Client: Which surface does my nanobody cover on its target, immunity protein 35 of a Nocardia polymorphic toxin system?

Target: MSESESTEHSGGDLRLARVYDARDRRGLPIIDRPPVDPQLHEALLTYLEAAPVVLAARSLDIDEFAPDDRDVPMNYRTDGTWIWSGSVPHYLRKHGLPPEPGLVDHIRARDFQLPEVDEHTKDRAVSVITGP

Starting nanobody: QVQLVESGGGLVQPGGSLRLSCAASGSISSFFYMGWYRQAPGEQRESVASMTRSGTTYYADSVKGRFTISRDNAKNTVALQMNSLKPEDTAVYYCHANLLRRGRSQQYWGQGTQVTVSS

The two are predicted to dock like this:
């Protein structure tokens, strides 16, 4: 049974969130971003981990910020406007490393309410992730 | 073991100044960020000021122009100069850092220092 129509149509480009901003000379990731307010921490994680998965692998990746650990989810999620790697909420939870500010601002502007995402948009997200 | 040690809190009149200091004890190679958070009675903890490894600084809107975060790399110390203090700045101030040791990132919190601004 379908609910009333949603106004959450994504007609524009999907944005793939950057996990980090750059790497320094030694290859260490640079994260040059405002910290996440503690008040928003749990709501932000809930949003980032509840969005539909559009691409996943079974294995876990190495944690670049704790290289002895292999516990980073190898998946991608979307909310119909942004796409992010499972490493984004993982690094926020484990290391307190902030997501890309544009993604945080977007989620705040939505009052942490996850929209419905149609299958066409999920397919577009996969195309953005897998690229040329 | 690494510990964050805060100092410099106290009681001050409105319009006054205080300088908080936070030193990381132990052996560290670098940090991703160091900074200050505060919590007033009955409120949730909030970010006040932070500095990233590259030297970029961030401030809460409520303290911009009044507070300045700085660092002394030789001593692994971060300071918060607090000018033009207001009663609403009254809180426990916590040093917080994500420090890098032996290629591993970990988060640390200080025990907090009380700042009271009252006439």
């Amino acid at each position: 049974m379908s609910e009333s129509e949603s106004t959450e149509h994504s007609g524009g480009d999907l944005r793939l969130a950057r996990v980090y901003d750059a790497r320094d000379r030694r290859g260490l990731p640079i994260i040059d971003r405002p910290p996440v307010d503690p008040q928003l921490h749990e709501a932000l994680l809930t949003y980032l981990e509840a969005a539909p998965v559009v691409l996943a692998a079974r294995s876990l990746d190495i944690d670049e910020f704790a290289p002895d650990d292999r516990d980073v989810p190898m998946n991608y999620r979307t909310d119909g406007t942004w796409i992010w790697s499972g490493s984004v909420p993982h690094y926020l939870r484990k290391h307190g490393l902030p997501p890309e500010p544009g993604l945080v601002d977007h989620i705040r502007a939505r009052d942490f309410q996850l929209p419905e995402v149609d299958e066409h948009t999920k397919d577009r997200a996969v195309s953005v992730i897998t690229g040329p | 073991q690494v510990q964050l040690v805060e100092s410099g809190g106290g009681l001050v009149q409105p319009g006054g100044s205080l300088r908080l200091s936070c030193a990381a004890s132990g052996s560290i190679s670098s940090f991703f960020y160091m900074g200050w958070y505060r919590q007033a009675p009955g409120e949730q903890r909030e970010s006040v000021a932070s500095m990233t490894r590259s030297g970029t600084t961030y401030y809460a809107d409520s303290v911009k122009g009044r507070f300045t975060i700085s660092r002394d790399n030789a001593k692994n110390t971060v300071a918060l100069q607090m000018n033009s203090l207001k009663p609403e700045d009254t809180a426990v101030y916590y040093c917080h850092a994500n420090l890098l040791r032996r290629g591993r990132s970990q988060q640390y919190w200080g025990q907090g220092t009380q700042v009271t601004v009252s006439s």

Consultant: Mostly loops, mixing acidic side chains with prolines and other nonpolar residues. Every structure and outcome here is computed, not measured. Numbering runs sequentially along each chain, without an antibody scheme, and replacements are always in the binder.

Client: Arg104 in CDR3 touches target Ala66 and forms a salt bridge with Asp69. Is Arg104 to Thr tolerated?

Consultant: No, predicted affinity falls. No reliable pose emerges, but threonine is short and neutral, so it probably forfeits the bridge.

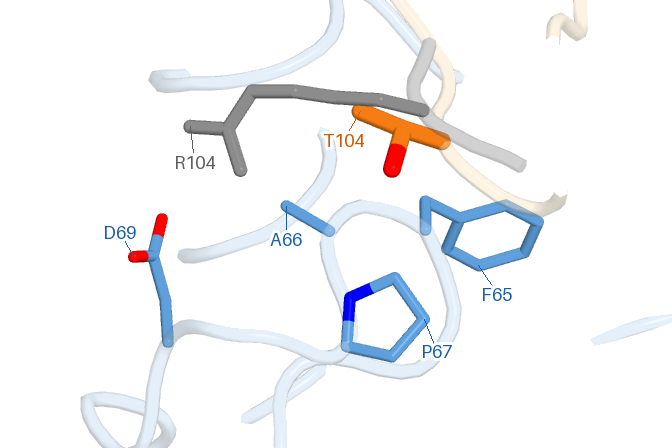
Arg104 to Thr near target Ala66 and Asp69, with the old side chain gray, the new orange and the target blue. Dashes in these pictures mark polar contacts in a single prediction; the text counts only contacts that most of the models share.

Client: Neighboring Gly103 grazes target Phe65, Ala66 and Pro67. Does Gly103 to Asn, with Arg104 to Ile, loosen the binder's hold?

Consultant: Yes, the modelled hold weakens. The pose is uncertain; the missing charge may matter, but either replacement could be responsible.

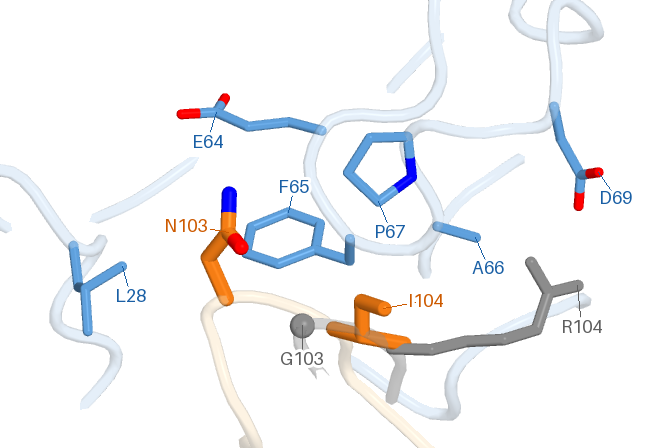
Gly103 to Asn and Arg104 to Ile near target Phe65, Ala66 and Asp69.

Client: What is the net effect of changing the salt-bridging Arg104 to Glu?

Consultant: A large predicted loss. The binder cannot be placed reliably, though glutamate would plausibly repel target Asp69, which fits its faring worse than threonine.

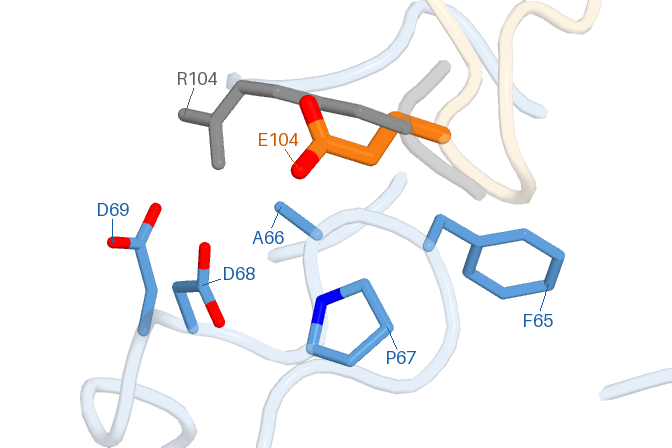
Arg104 to Glu near target Asp68 and Asp69.

Client: Gln107 in CDR3 rests against target His95. Tell me what Gln107 to Asn does to affinity.

Consultant: It lowers predicted affinity sharply, leaving no dependable pose. One carbon shorter, asparagine may not reach the histidine.

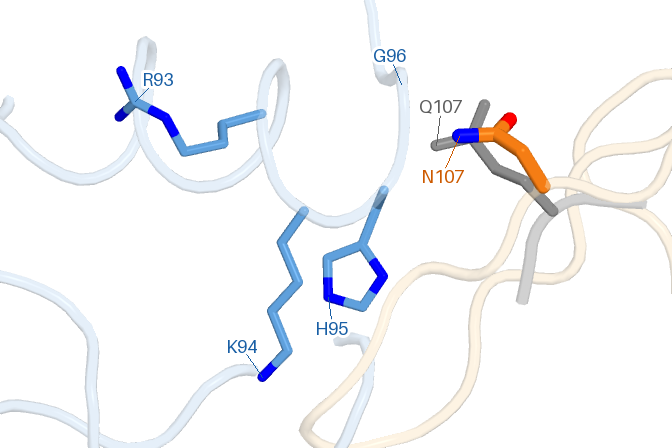
Gln107 to Asn, overlaid on the earlier pose, near target His95.

Client: Tyr58 in CDR2 lies along target Asp32 through Pro35, hydrogen bonding to the backbone of Asp32 and Arg33. What is the effect of Tyr58 to Ser?

Consultant: Negative, and strongly so in the prediction. New contacts are unclear, but serine is probably too small to cover that loop.

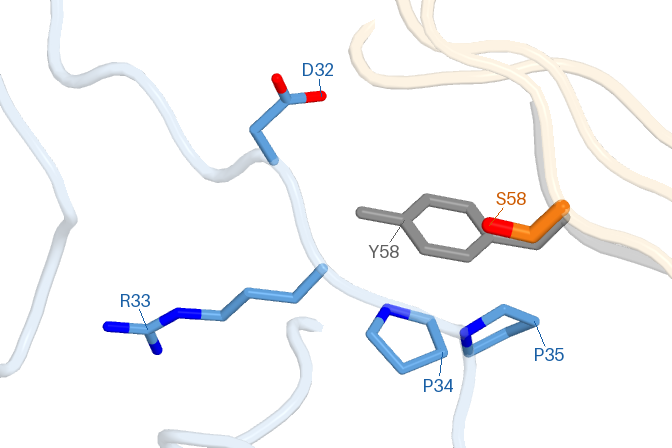
Tyr58 to Ser, overlaid on the earlier pose, beside target Asp32 through Pro35.

Client: Tyr33 in CDR1 only brushes target His95, Gly96 and Leu97. Does Tyr33 to Glu bind more poorly than the running best, as my colleague thinks?

Consultant: Yes, predicted binding is far poorer, with no trustworthy pose. Such light contacts do not explain it, though an acid may be unwelcome on this acidic surface.

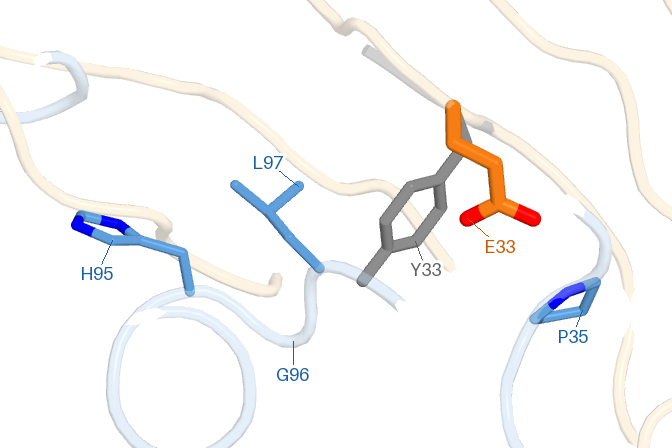
Tyr33 to Glu, overlaid on the earlier pose, near target His95 through Leu97.

Client: Thr56 in CDR2 leans on target Asp32. Is Thr56 to Ser tolerated?

Consultant: Yes, predicted affinity is about unchanged, and the starting design remains the running best. Serine hydrogen bonds to target Asp32, and binder Tyr33 to the target's Gly96 backbone, while binder Tyr58 loses some packing. These shifts may cancel.

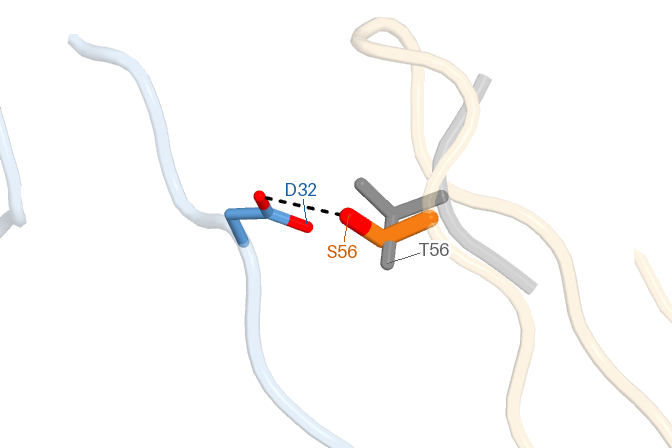
Thr56 to Ser beside target Asp32.

Client: Arg53 in CDR2 pairs with target Asp24, touches Leu28, hydrogen bonds to the Pro29 backbone and sits near the like-charged Arg26. Does Arg53 to Ile reduce the hold?

Consultant: Yes, the computed hold is reduced. Placement is uncertain, but losing the polar contacts probably outweighs any relief from repulsion.

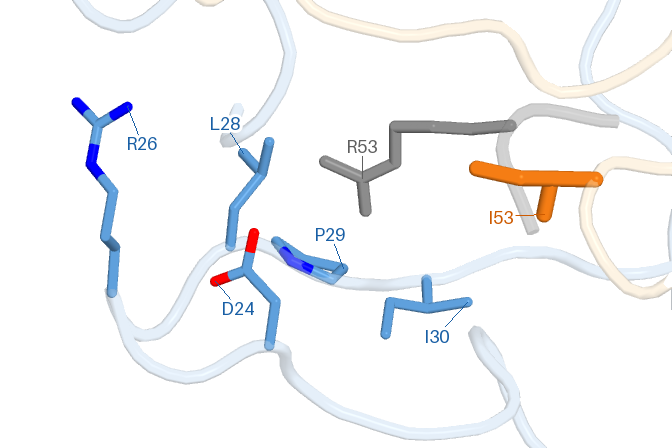
Arg53 to Ile near target Asp24, Arg26 and Leu28.

Client: What is the net effect of changing the loop-covering Tyr58 to Asp?

Consultant: A large loss in predicted binding, without a reliable pose. Like serine, aspartate lacks the ring, and it may also repel target Asp32.

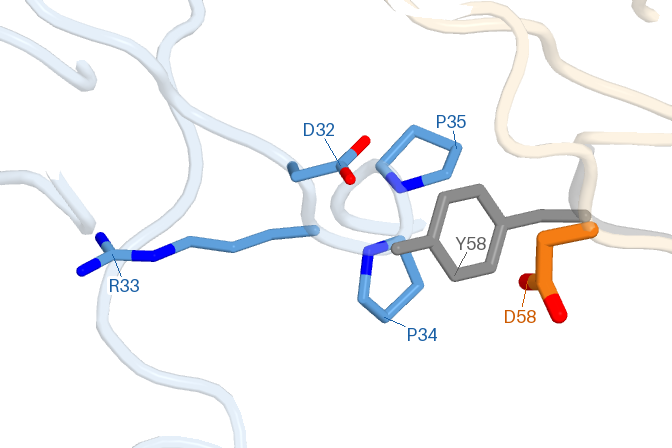
Tyr58 to Asp, overlaid on the earlier pose, beside target Asp32 through Pro35.

Client: Ser105 in CDR3 touches target Phe65, bonds with it backbone to backbone, and hydrogen bonds to His95. Tell me what Ser105 to Asn does alongside Arg104 to Val.

Consultant: The pair greatly lowers expected affinity. The geometry is unresolved; a lost salt bridge, crowding by asparagine, or both could be responsible.

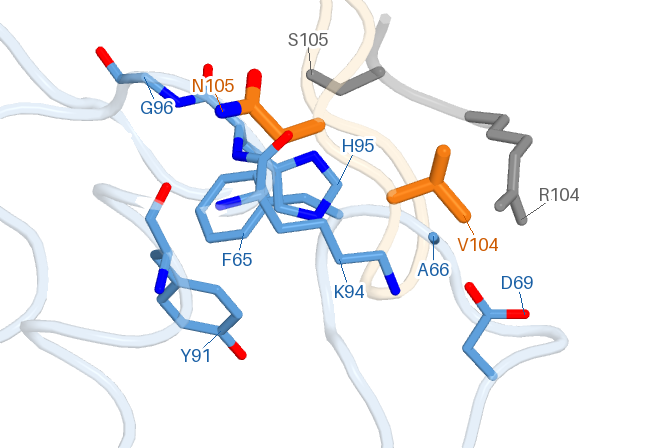
Arg104 to Val and Ser105 to Asn, overlaid on the earlier pose, near target Phe65, Asp69 and His95.

Client: Returning to the partner of target Asp24, what is the effect of Arg53 to Phe?

Consultant: Negative, by a wide predicted margin. No convincing pose appears. As with isoleucine, nonpolar bulk seems a poor substitute for the charge.

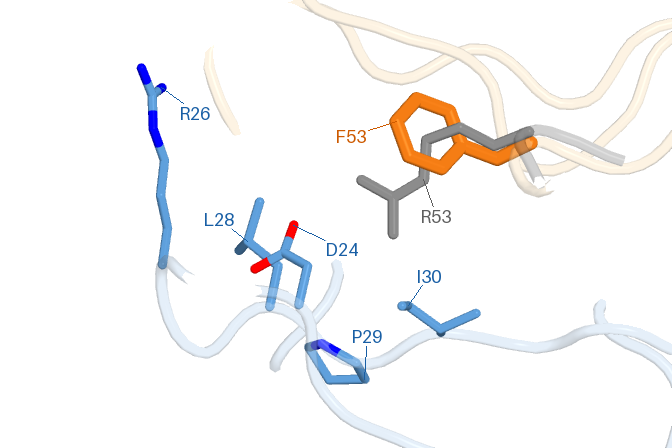
Arg53 to Phe near target Asp24, Leu28 and Pro29.

Client: Ser54 in CDR2 hydrogen bonds to target Asp32. Does Ser54 to Leu bind more poorly than the running best, as my colleague thinks?

Consultant: No, this mutant is predicted to bind more strongly and becomes the running best. Leucine nestles against target Ile30 and Asp32, and binder Ser105 gains packing against target His95. The added nonpolar contact apparently outweighs losing serine's bond and some contacts from binder Arg53 and Tyr58.

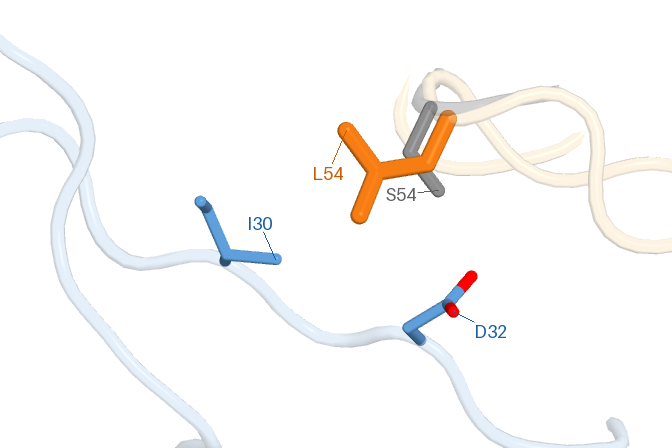
Ser54 to Leu beside target Ile30 and Asp32.

Client: Asn98 in CDR3 hydrogen bonds to the target's His95 backbone. Is Asn98 to Arg tolerated?

Consultant: No, predicted affinity drops steeply. New contacts cannot be trusted, but arginine may be too long for the space where the small amide bonds.

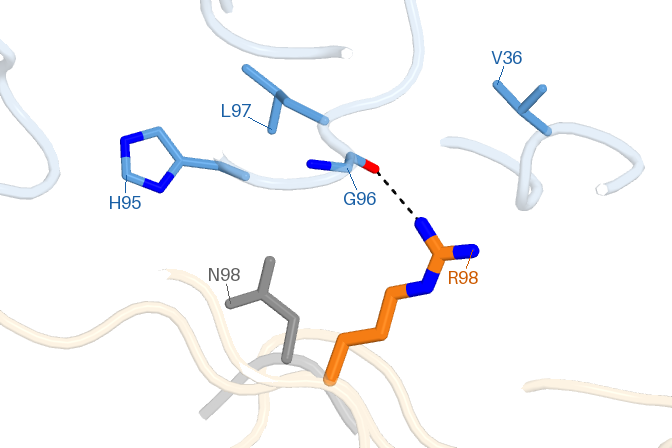
Asn98 to Arg near target His95 and Gly96.

Client: Binder Thr56 now hydrogen bonds to target Asp32, while binder Tyr58 bonds to that residue's backbone and touches target Arg33 and Pro34. Does Thr56 to Ser with Tyr58 to Phe weaken the hold?

Consultant: No, the modelled hold is firmer, and both join Leu54 in the running best. Serine keeps its bond; phenylalanine gives up the backbone bond but also reaches target Pro35. Ring packing on prolines may help, though neither replacement is isolated in this background.

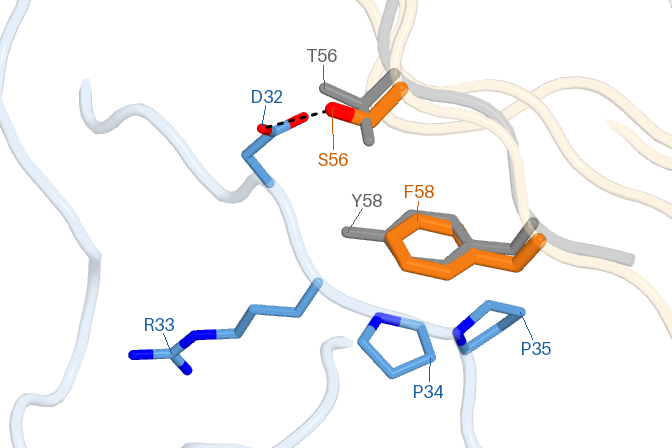
Thr56 to Ser and Tyr58 to Phe beside target Asp32 through Pro35.

Client: Binder Phe58 covers target Arg33 through Pro35, and binder Arg104 still pairs with target Asp69. What is the net effect of Phe58 to Tyr with Arg104 to Thr?

Consultant: A large computed loss. Tyrosine keeps the packing and regains the backbone bond, while threonine touches target Ala66 without the salt bridge. The earlier threonine mutant points to that bridge, but both replacements may contribute.

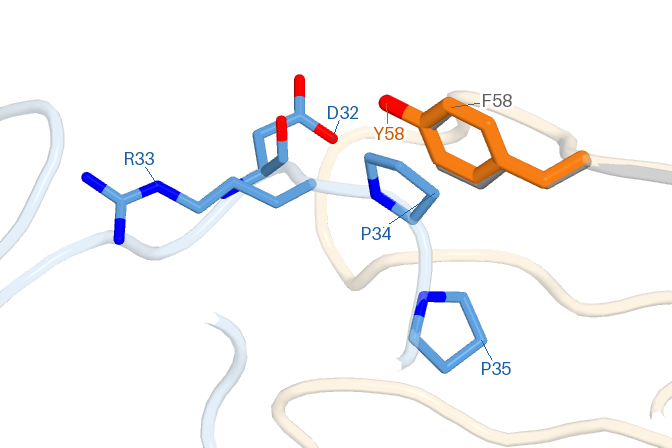
Phe58 to Tyr beside target Asp32 through Pro35.

Client: Phe32 in CDR1 contacts target Phe65. Tell me what Phe32 to Tyr does to affinity.

Consultant: It raises predicted affinity and enters the running best. Tyrosine contacts target Ile31, Phe65 and Leu97, probably covering this nonpolar patch more fully. The backbone of binder Ser47 also gains a hydrogen bond to target Asp37.

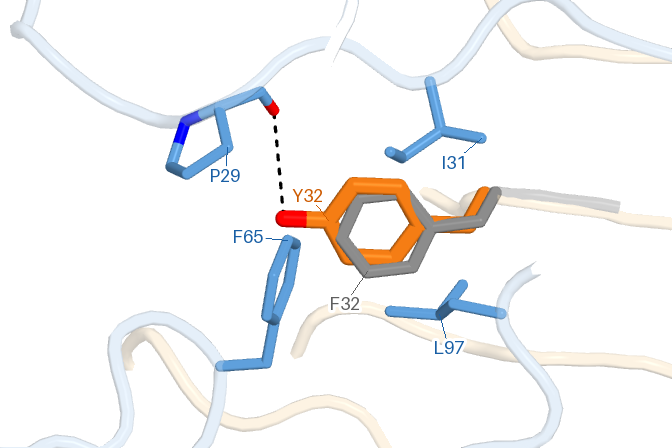
Phe32 to Tyr among target Ile31, Phe65 and Leu97.

Client: On that same patch, what is the effect of Tyr32 to Ile?

Consultant: Neutral, as predicted binding is comparable, so tyrosine stays. Isoleucine reaches the same target residues, suggesting that coverage matters more than a ring or hydroxyl.

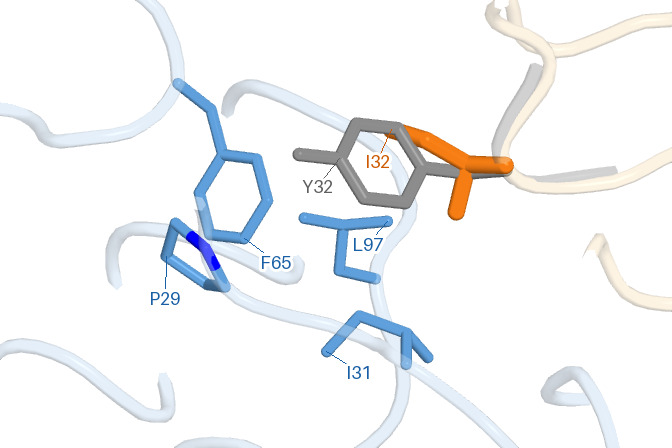
Tyr32 to Ile among target Ile31, Phe65 and Leu97.

Client: Which design is best overall?

Consultant: The one carrying Phe32 to Tyr, Ser54 to Leu, Thr56 to Ser and Tyr58 to Phe. It is predicted to bind far better than the start, with a confidently modelled interface.

Final nanobody: QVQLVESGGGLVQPGGSLRLSCAASGSISSFYYMGWYRQAPGEQRESVASMTRLGSTFYADSVKGRFTISRDNAKNTVALQMNSLKPEDTAVYYCHANLLRRGRSQQYWGQGTQVTVSS

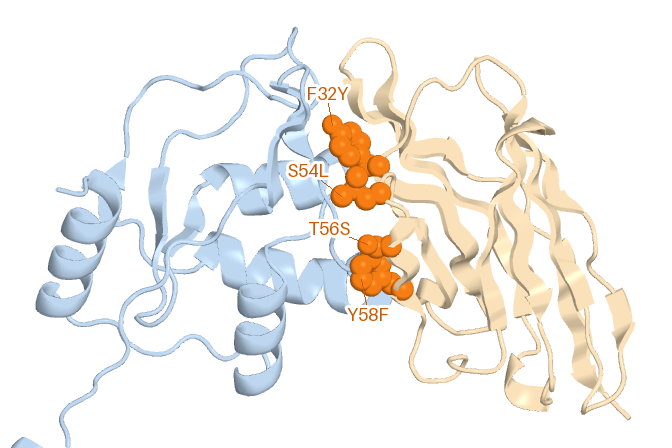
The final complex, target pale blue and binder pale orange, with changed side chains as orange spheres.

Client: What does this target want from a binder?

Consultant: The predictions favor arginines at binder positions 53 and 104, paired with target Asp24 and Asp69. They also favor nonpolar coverage: tyrosine or isoleucine at 32 against target Ile31, Phe65 and Leu97, leucine at 54 against target Ile30, and an aromatic ring at 58 over target Pro34 and Pro35.

Serine or threonine at binder position 56 suits target Asp32. Binder Tyr33, Asn98 and Gln107 appear worth keeping, as does Ser105, though its role is never isolated. The predictions disfavor removing either arginine, placing acids at binder positions 33, 58 or 104, shortening 58 or 107, and putting arginine at 98.